The target was ribonuclease P protein component 2, from Archaea.

Target sequence: MKLKPLLPILREKKRYITFNAESKSNLDYVSLKGAINESLKGYIGDLGSSKAGLIFMDKLYDSDTQTGVVRVGNKYVDHLKASFALIKNINKHPVIVKSIKTSGALSKINNKQTKNNNKKQKNTKKS

Starting binder, an 84-residue minibinder: DEKEYSYDELYEYLIKRGIEYIDSVMSDVDDKDLKRRVLINASAPVLNSYKGYEVITSSDMDEAMNEFEDNANKIVKILKEKLQ

Predicted complex (target, then binder):
């Protein structure tokens, strides 16, 4: 075992993007993944796409809502979000692909208690 | 800041103001479909973060619009590098 694998500061930080594809008819998941990969590659090239390190969390994909999670290097989060706006159709079906949440860890739960997590103000009247 | 709103009111406000904002910052873009997709991508995470709020204040409305504008600016900046 070498020391380099024990120096996490040399590893790129990763982010998990929850994405949704809105379309009139159900899209094939493999085609959706392909479209996302190709849009990013068309935008930042093959080298940039390799550095972005997209990994789709296939087990988290919900085909009924067409909502999934993809891991990406933190330096490429905004590039990925912009590339979603460039996807107009998949297999000639119009589609809207959007990022709905960015998380630092896969296990992080954001479906929280709306009262504690949002902590807003509970009907305070202030400013 | 005593005015309170529903999530649906936040949604309508953000979309209406968002359309105006996108038209302004993308005024040199003649692709309406792209503008719509940028609007959706800039607003979706903001709307998601307010989902489940029982009470939305005027301050929340301002913060939501600011977050939207920041998201939109980042997306537009990146897209300008490709739209050439």
């Amino acid at each position: 075992m070498k020391l380099k694998p024990l120096l996490p500061i040399l590893r790129e930080k990763k982010r998990y993007i929850t994405f949704n594809a809105e379309s009139k008819s159900n899209l094939d998941y493999v085609s959706l993944k392909g479209a996302i990969n190709e849009s990013l590659k068309g935008y930042i090239g093959d080298l940039g796409s390799s550095k972005a390190g997209l990994i789709f969390m296939d087990k988290l994909y919900d085909s009924d809502t067409q909502t999934g999670v993809v891991r990406v290097g933190n330096k490429y989060v905004d590039h990925l979000k912009a590339s979603f706006a460039l996807i107009k159709n998949i297999n000639k079906h119009p589609v809207i692909v959007k990022s709905i949440k960015t998380s630092g860890a896969l296990s992080k739960i954001n479906n929280k208690q709306t009262k504690n997590n949002n902590k807003k103000q509970k009907n305070t009247k202030k400013s | 800041d005593e005015k309170e709103y529903s999530y649906d009111e936040l949604y309508e406000y953000l979309i209406k103001r968002g359309i105006e904002y996108i038209d302004s910052v993308m005024s040199d873009v003649d692709d309406k479909d792209l503008k719509r997709r940028v609007l959706i991508n800039a607003s979706a995470p903001v709307l998601n973060s307010y989902k489940g709020y029982e009470v939305i204040t005027s301050s929340d409305m301002d913060e939501a619009m600011n977050e939207f504008e920041d998201n939109a600016n980042k997306i537009v900046k990146i897209l300008k590098e490709k739209l050439q």

All structures and binding outcomes described here were predicted by computation, and none was measured.

The first variant changed Lys82 to Met in helix 3 of the binder and came out far ahead of the starting design in the prediction. The lysine had rested against target Tyr43 and formed a hydrogen bond to the backbone of target Gly42. Methionine gave up that bond, kept the tyrosine contact and also reached target Leu86. An uncharged, flexible side chain probably suited these two hydrophobic neighbors better than one ending in a charge, enough to outweigh the lost bond. The variant became the running best.

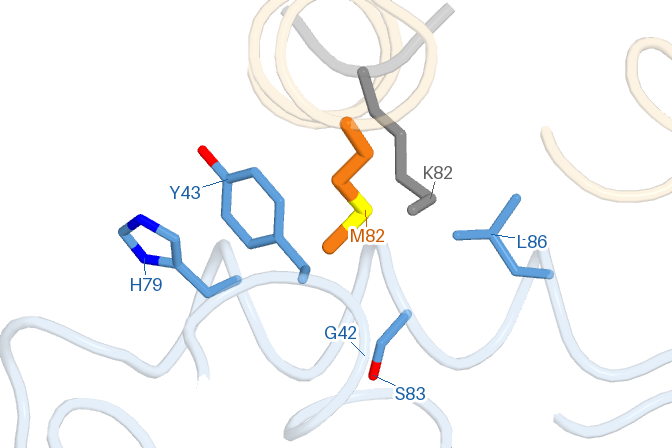
Lys82 to Met near target Gly42, Tyr43 and Leu86, with the old side chain in gray, the new one in orange and target residues in blue. Here and below, any dashes link polar atoms that lie close in one sampled model; the text counts only contacts that most of the models share.

Mutating Glu4 to Ala, in the binder's N-terminal loop, left the ranking essentially unchanged. Neither side chain made a persistent contact with the target, so removing the charge apparently took nothing from the interface. The mutation was not carried forward.

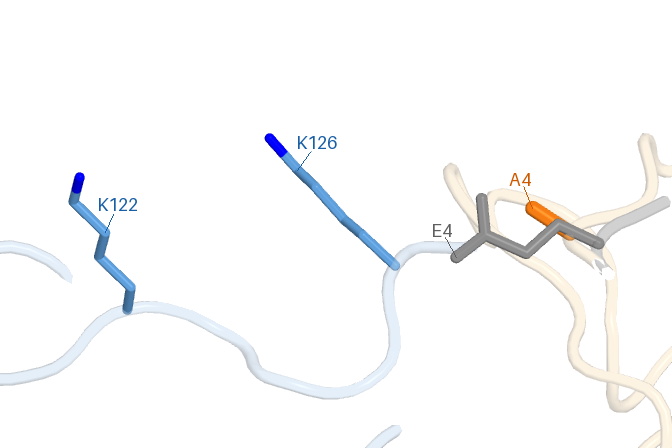
Glu4 to Ala, shown with target Lys122 and Lys126.

Arg37 to Gln, in binder helix 2, was predicted to impair binding severely. The arginine had lain against target Ala85 and Lys88 while hydrogen bonding to the backbone of target Ile87 and Val95. With glutamine, the binder could not be placed on the target with confidence. Glutamine can donate hydrogen bonds, but it is shorter and neutral, and it probably could not bridge the same backbone groups. Arg37 was retained.

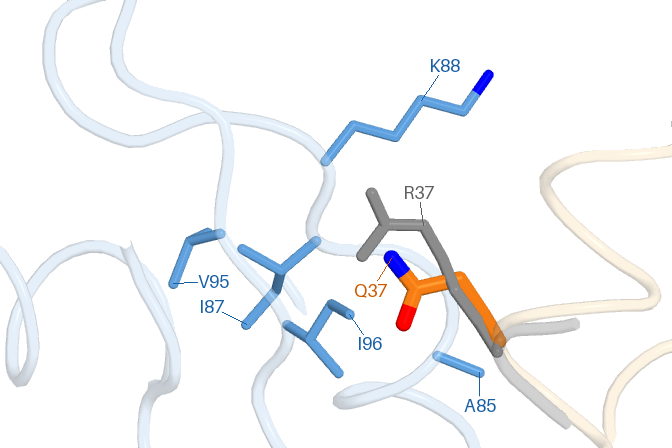
Arg37 to Gln among target Ala85, Ile87, Lys88, Val95 and Ile96.

A variant combining Val38 to Pro, Ala44 to Leu and Pro45 to Val, all in helix 2, ranked far below the running best. Val38 had only grazed target Ala85, Ala44 had sat against target Lys98, and Pro45 had lightly touched target Ser99 and Ile100. The variant yielded no reliable bound arrangement. A new proline might have distorted the helix just after Arg37, or the bulkier leucine might have crowded the target strand, but the effects could not be separated. None of the mutations was kept.

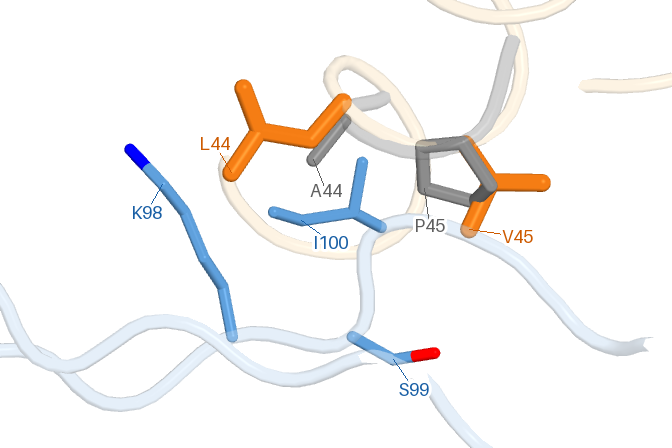
Ala44 to Leu and Pro45 to Val beside target Lys98, Ser99 and Ile100, with the variant overlaid on the earlier design's pose.

With Met82 changed to Glu, the binder underperformed in silico by a wide margin. Glutamate still met target Tyr43 but lost the contact with target Leu86, and the binder settled into a different position. Both a positive and a negative residue had now ranked well below methionine here, which suggested that the site favored a nonpolar side chain over either charge. Met82 stayed.

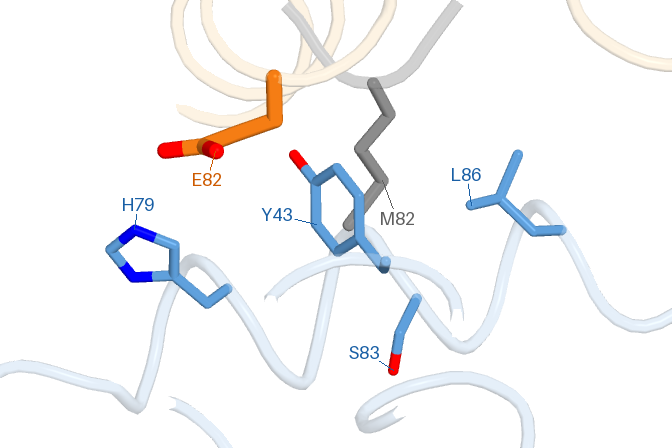
Met82 to Glu near target Tyr43, His79, Ser83 and Leu86.

Replacing Arg37 with Val put the design far behind in the prediction. The arginine's contacts with target Ala85, Ile87, Lys88 and Val95 gave way to a complex too uncertain to interpret. Valine is short and has no side-chain hydrogen bond donor. Taken with the glutamine result, this suggested that the position depended on the long reach and charged, hydrogen-bonding tip of arginine. The running best was unchanged.

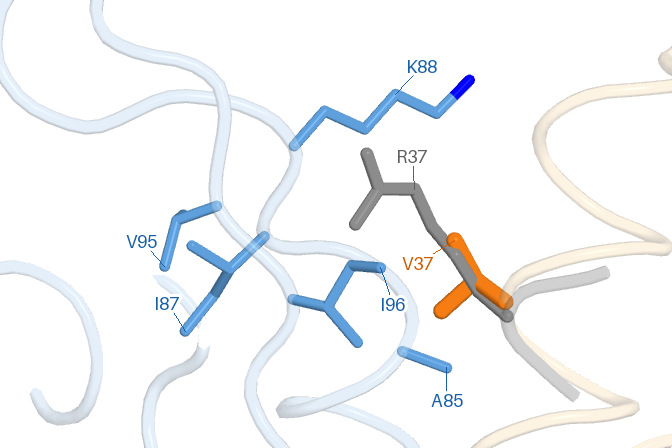
Arg37 to Val, shown with target Ala85, Ile87, Lys88, Val95 and Ile96.

Tyr53 to Trp, in the loop after binder helix 2, ranked about level with the running best. Tyrosine had leaned on target Lys119 and Lys120, whereas tryptophan merely brushed target Asn117, Asn118 and Gln121. This polar, lysine-rich stretch near the target's C-terminus apparently offered no pocket to reward a larger ring. The mutation was not adopted.

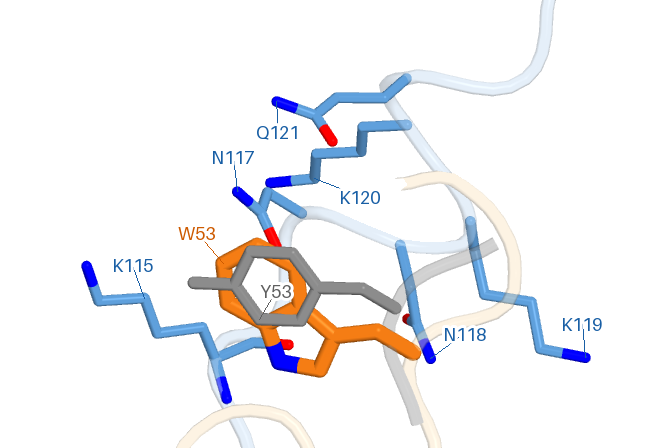
Tyr53 to Trp alongside target Lys115 and the stretch from Asn117 to Gln121.

Changing Asn48 to Asp in helix 2 made no appreciable difference to predicted binding. The two residues are similar in shape, and both lay against target Ile100. Elsewhere, binder Tyr50 came into contact with target Lys115, and binder Glu67 formed a salt bridge with the same lysine, but these additions brought no net advantage. Asn48 remained in the running best.

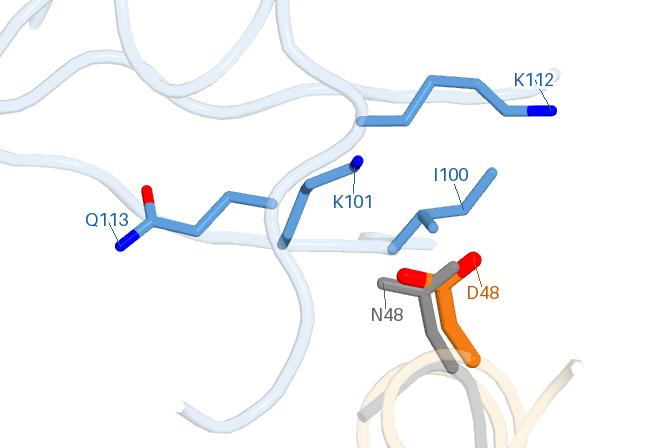
Asn48 to Asp near target Ile100, Lys101, Lys112 and Gln113.

The variant with Tyr53 mutated to Arg performed much like the running best in silico. The tyrosine's contacts with target Lys119 and Lys120 disappeared, and arginine found no stable partner on the target. Since both enlarging the ring and replacing it with a charged chain were tolerated, those contacts probably contributed little. Tyr53 was left in place.

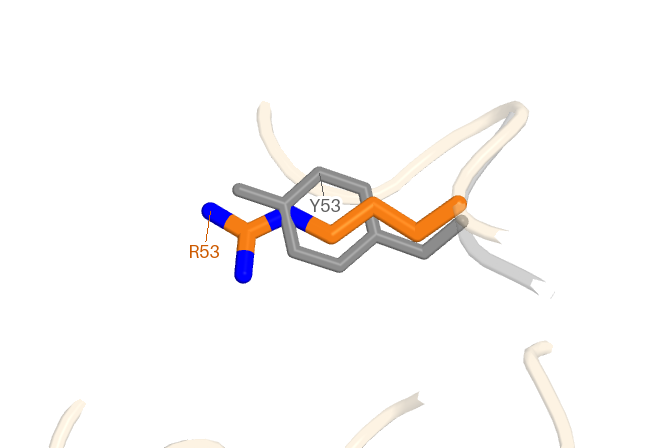
Tyr53 to Arg, with the old binder overlaid on the new pose and no target residue close enough to be drawn.

Ile75 to Leu, in helix 3, was predicted to improve binding. Isoleucine had contacted target Ala82, and leucine kept that contact while extending to target Lys81 on the same target helix. Leucine branches farther from the backbone, which may have let it cover the small alanine and the aliphatic part of the lysine together. Its greater helix propensity could also have helped. This variant became the running best.

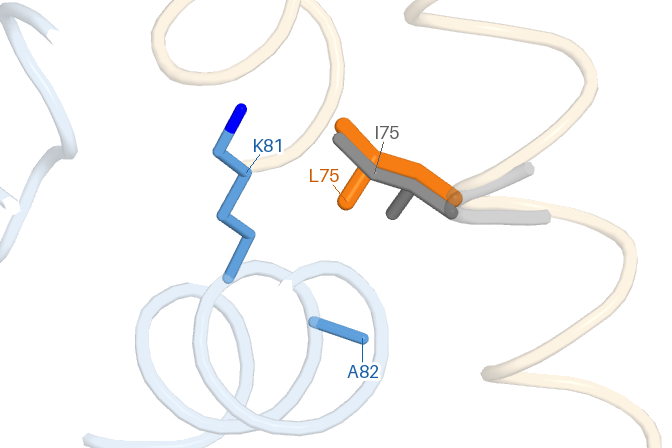
Ile75 to Leu against target Lys81 and Ala82.

A variant carrying Asp1 to Asn, Glu20 to Lys and Arg36 to Tyr ranked higher than the running best. Binder position 1, at the N-terminus, and position 20, in helix 1, had no lasting contact with the target before or after. In helix 2, Arg36 had only skimmed target Ile96, whereas the tyrosine rested firmly against it. An aromatic ring covering a hydrophobic strand residue was a plausible source of the gain, but it was not tested alone, and the other mutations changed the binder's charge. All three were carried forward in the new running best.

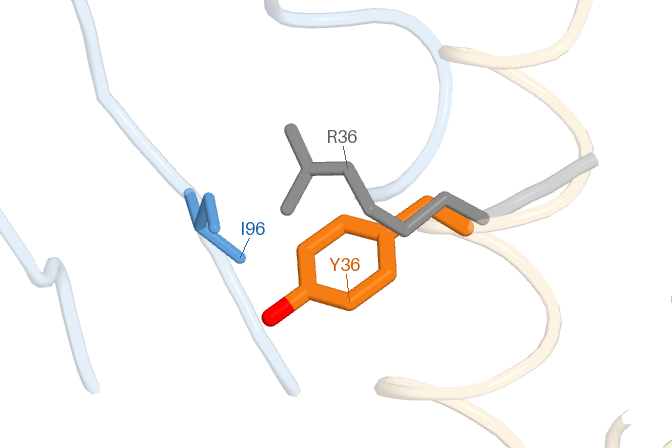
Arg36 to Tyr beside target Ile96.

Mutating Leu79 to Gln in helix 3 sent the design far down the ranking. The leucine had fitted against target Ala82 and Leu86, and with glutamine no dependable binding mode emerged. A polar amide was probably a poor match for this nonpolar face of the target helix, where it would shed water without an obvious hydrogen-bonding partner. Leu79 was kept.

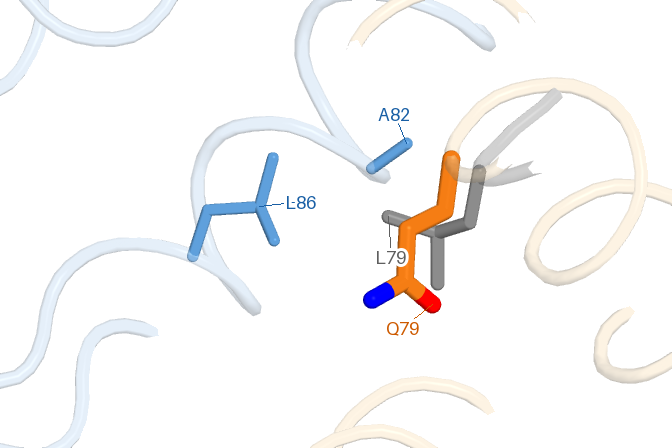
Leu79 to Gln near target Ala82 and Leu86, with the variant overlaid on the earlier design's pose.

Leu34 to Ala, in helix 2, came out well behind in the prediction, with a large loss. Leucine had covered target Ala85, and the shortened side chain left the binder's placement uncertain. Because the target residue was itself small, the binder probably had to supply the bulk that closed this part of the interface. The mutation was discarded.

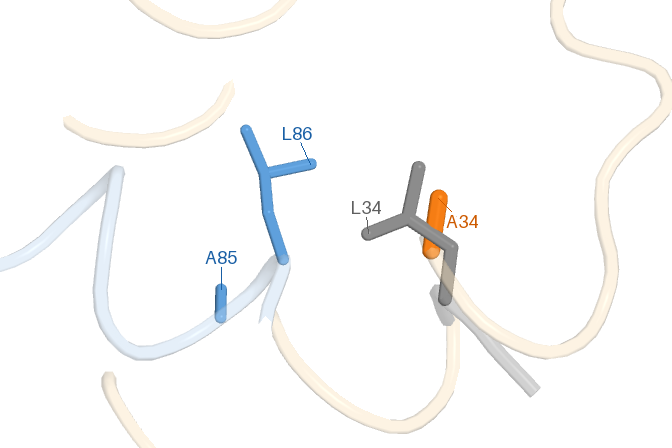
Leu34 to Ala next to target Ala85 and Leu86.

Together, Ala44 to Met, Asn48 to Asp and Ser49 to Ala, all in helix 2, underperformed heavily in silico. Methionine kept the alanine's contact with target Lys98 and added target Ile100, and Asp48 touched Ile100 as the asparagine had. Ala49 lost the serine's faint contacts with target Thr114 and Lys115. These modest changes did not explain so large a drop. Asn48 to Asp had been neutral on an earlier running best, which cast suspicion on the other mutations without singling out either. The running best stood.

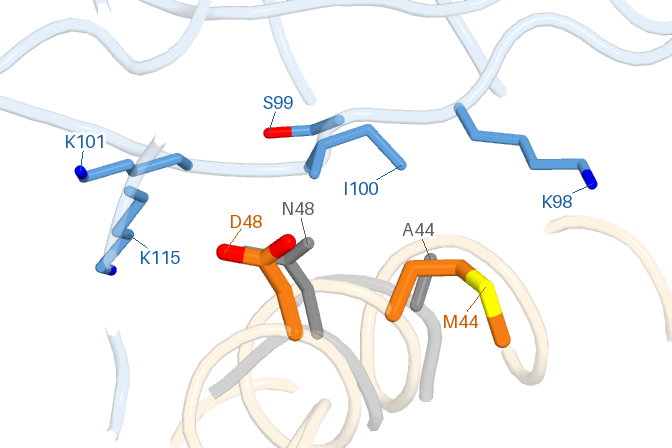
Ala44 to Met and Asn48 to Asp along target Lys98 to Lys101, with target Lys115 also shown.

The combination of Ile40 to Val and Pro45 to Ala in helix 2 with Leu79 to Asn in helix 3 was predicted to impair binding greatly. Ile40 had lain across target Ile96 and Lys98, Pro45 had made glancing contact with target Ser99 and Ile100, and Leu79 had met target Ala82 and Leu86. The variant could not be confidently positioned. A polar residue at binder position 79 might have sufficed to cause the loss, as glutamine had, so little could be concluded about the other two mutations. None was retained.

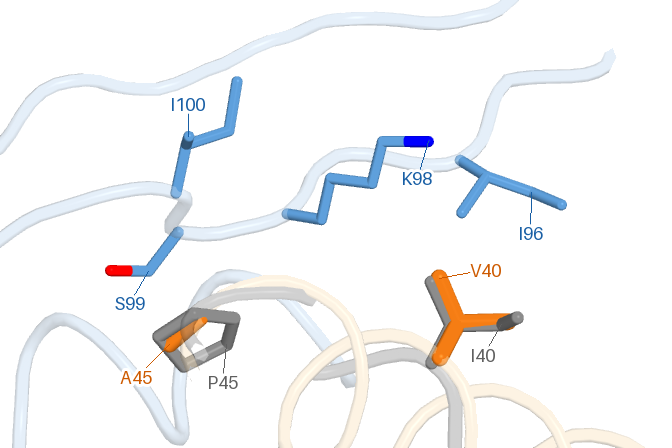
Ile40 to Val and Pro45 to Ala near target Ile96, Lys98, Ser99 and Ile100, with the variant overlaid on the earlier design's pose.

A variant with Asp33 to Glu and Leu34 to Arg in helix 2 and Glu67 to Asp in helix 3 ranked far lower than the running best. Asp33 and Glu67 had formed salt bridges with target Lys88 and Lys115, respectively, and Leu34 had covered target Ala85. None of the replacements held a contact. The binder also moved, separating its Ala44 from target Lys98, its Ile78 from target Asp78 and its Leu83 from target Tyr43. Losing the nonpolar leucine was a plausible cause, in keeping with the alanine result, although the altered lengths of the acidic side chains could have contributed. The variant was not kept.

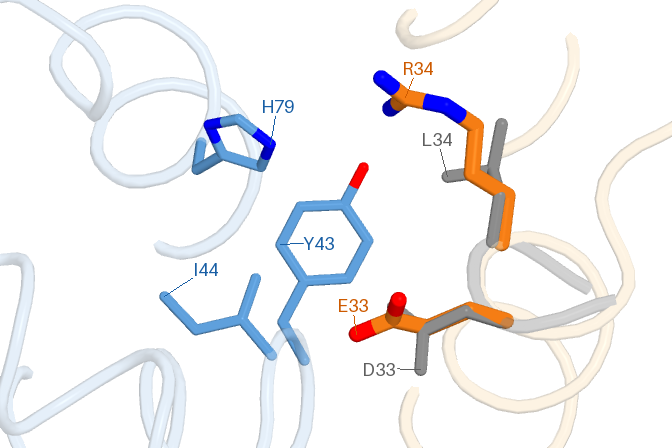
Leu34 to Arg and Asp33 to Glu, shown with target Tyr43, Ile44 and His79, with the old binder overlaid on the new pose.

The best design overall carried Asp1 to Asn, Glu20 to Lys, Arg36 to Tyr, Ile75 to Leu and Lys82 to Met. It came out far ahead of the starting design in the prediction, and its interface was modelled with confidence.

Final sequence: NEKEYSYDELYEYLIKRGIKYIDSVMSDVDDKDLKYRVLINASAPVLNSYKGYEVITSSDMDEAMNEFEDNANKLVKILKEMLQ

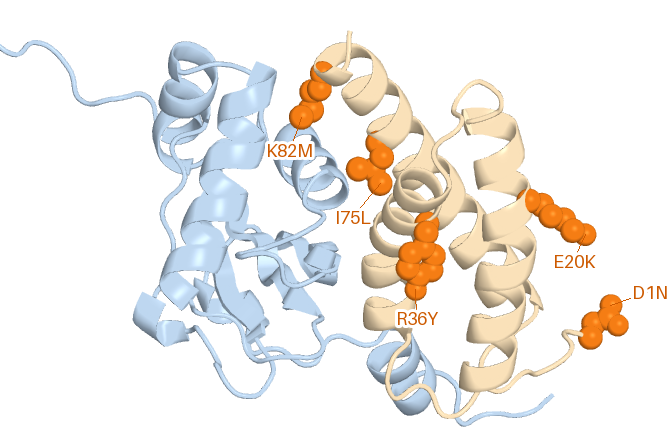
The whole final complex, with the target in pale blue, the binder in pale orange and the side chains that differ from the start as orange spheres.

The predictions favored a binder that covered target Tyr43 and the target helix from Asp78 to Leu86 with nonpolar side chains. Binder Leu34, Leu79 and Met82 were each supported by single mutations, and leucine outperformed isoleucine at position 75. Binder Ile78 and Leu83 completed this surface but were not varied. At the edge of the patch, the predictions strongly favored binder Arg37, which hydrogen bonded to the backbone of target Ile87 and Val95.

Along the target strand from Ile96 to Ile100, the favored design placed nonpolar or aromatic groups at Tyr36, Ile40 and Ala44 and formed backbone hydrogen bonds through Asn41, although none of these was tested alone. Binder Asp31 and Asp33 paired with target Lys88, and binder Glu67 with target Lys115, also without individual tests. Binder positions 4, 48 and 53 tolerated the substitutions made there singly. The predictions argued against a charge at binder position 82, a polar residue at 79, a small one at 34 and a shorter, neutral replacement for Arg37. More tentatively, they disfavored added bulk at 44 and a proline at 38, which appeared only in combination with other mutations.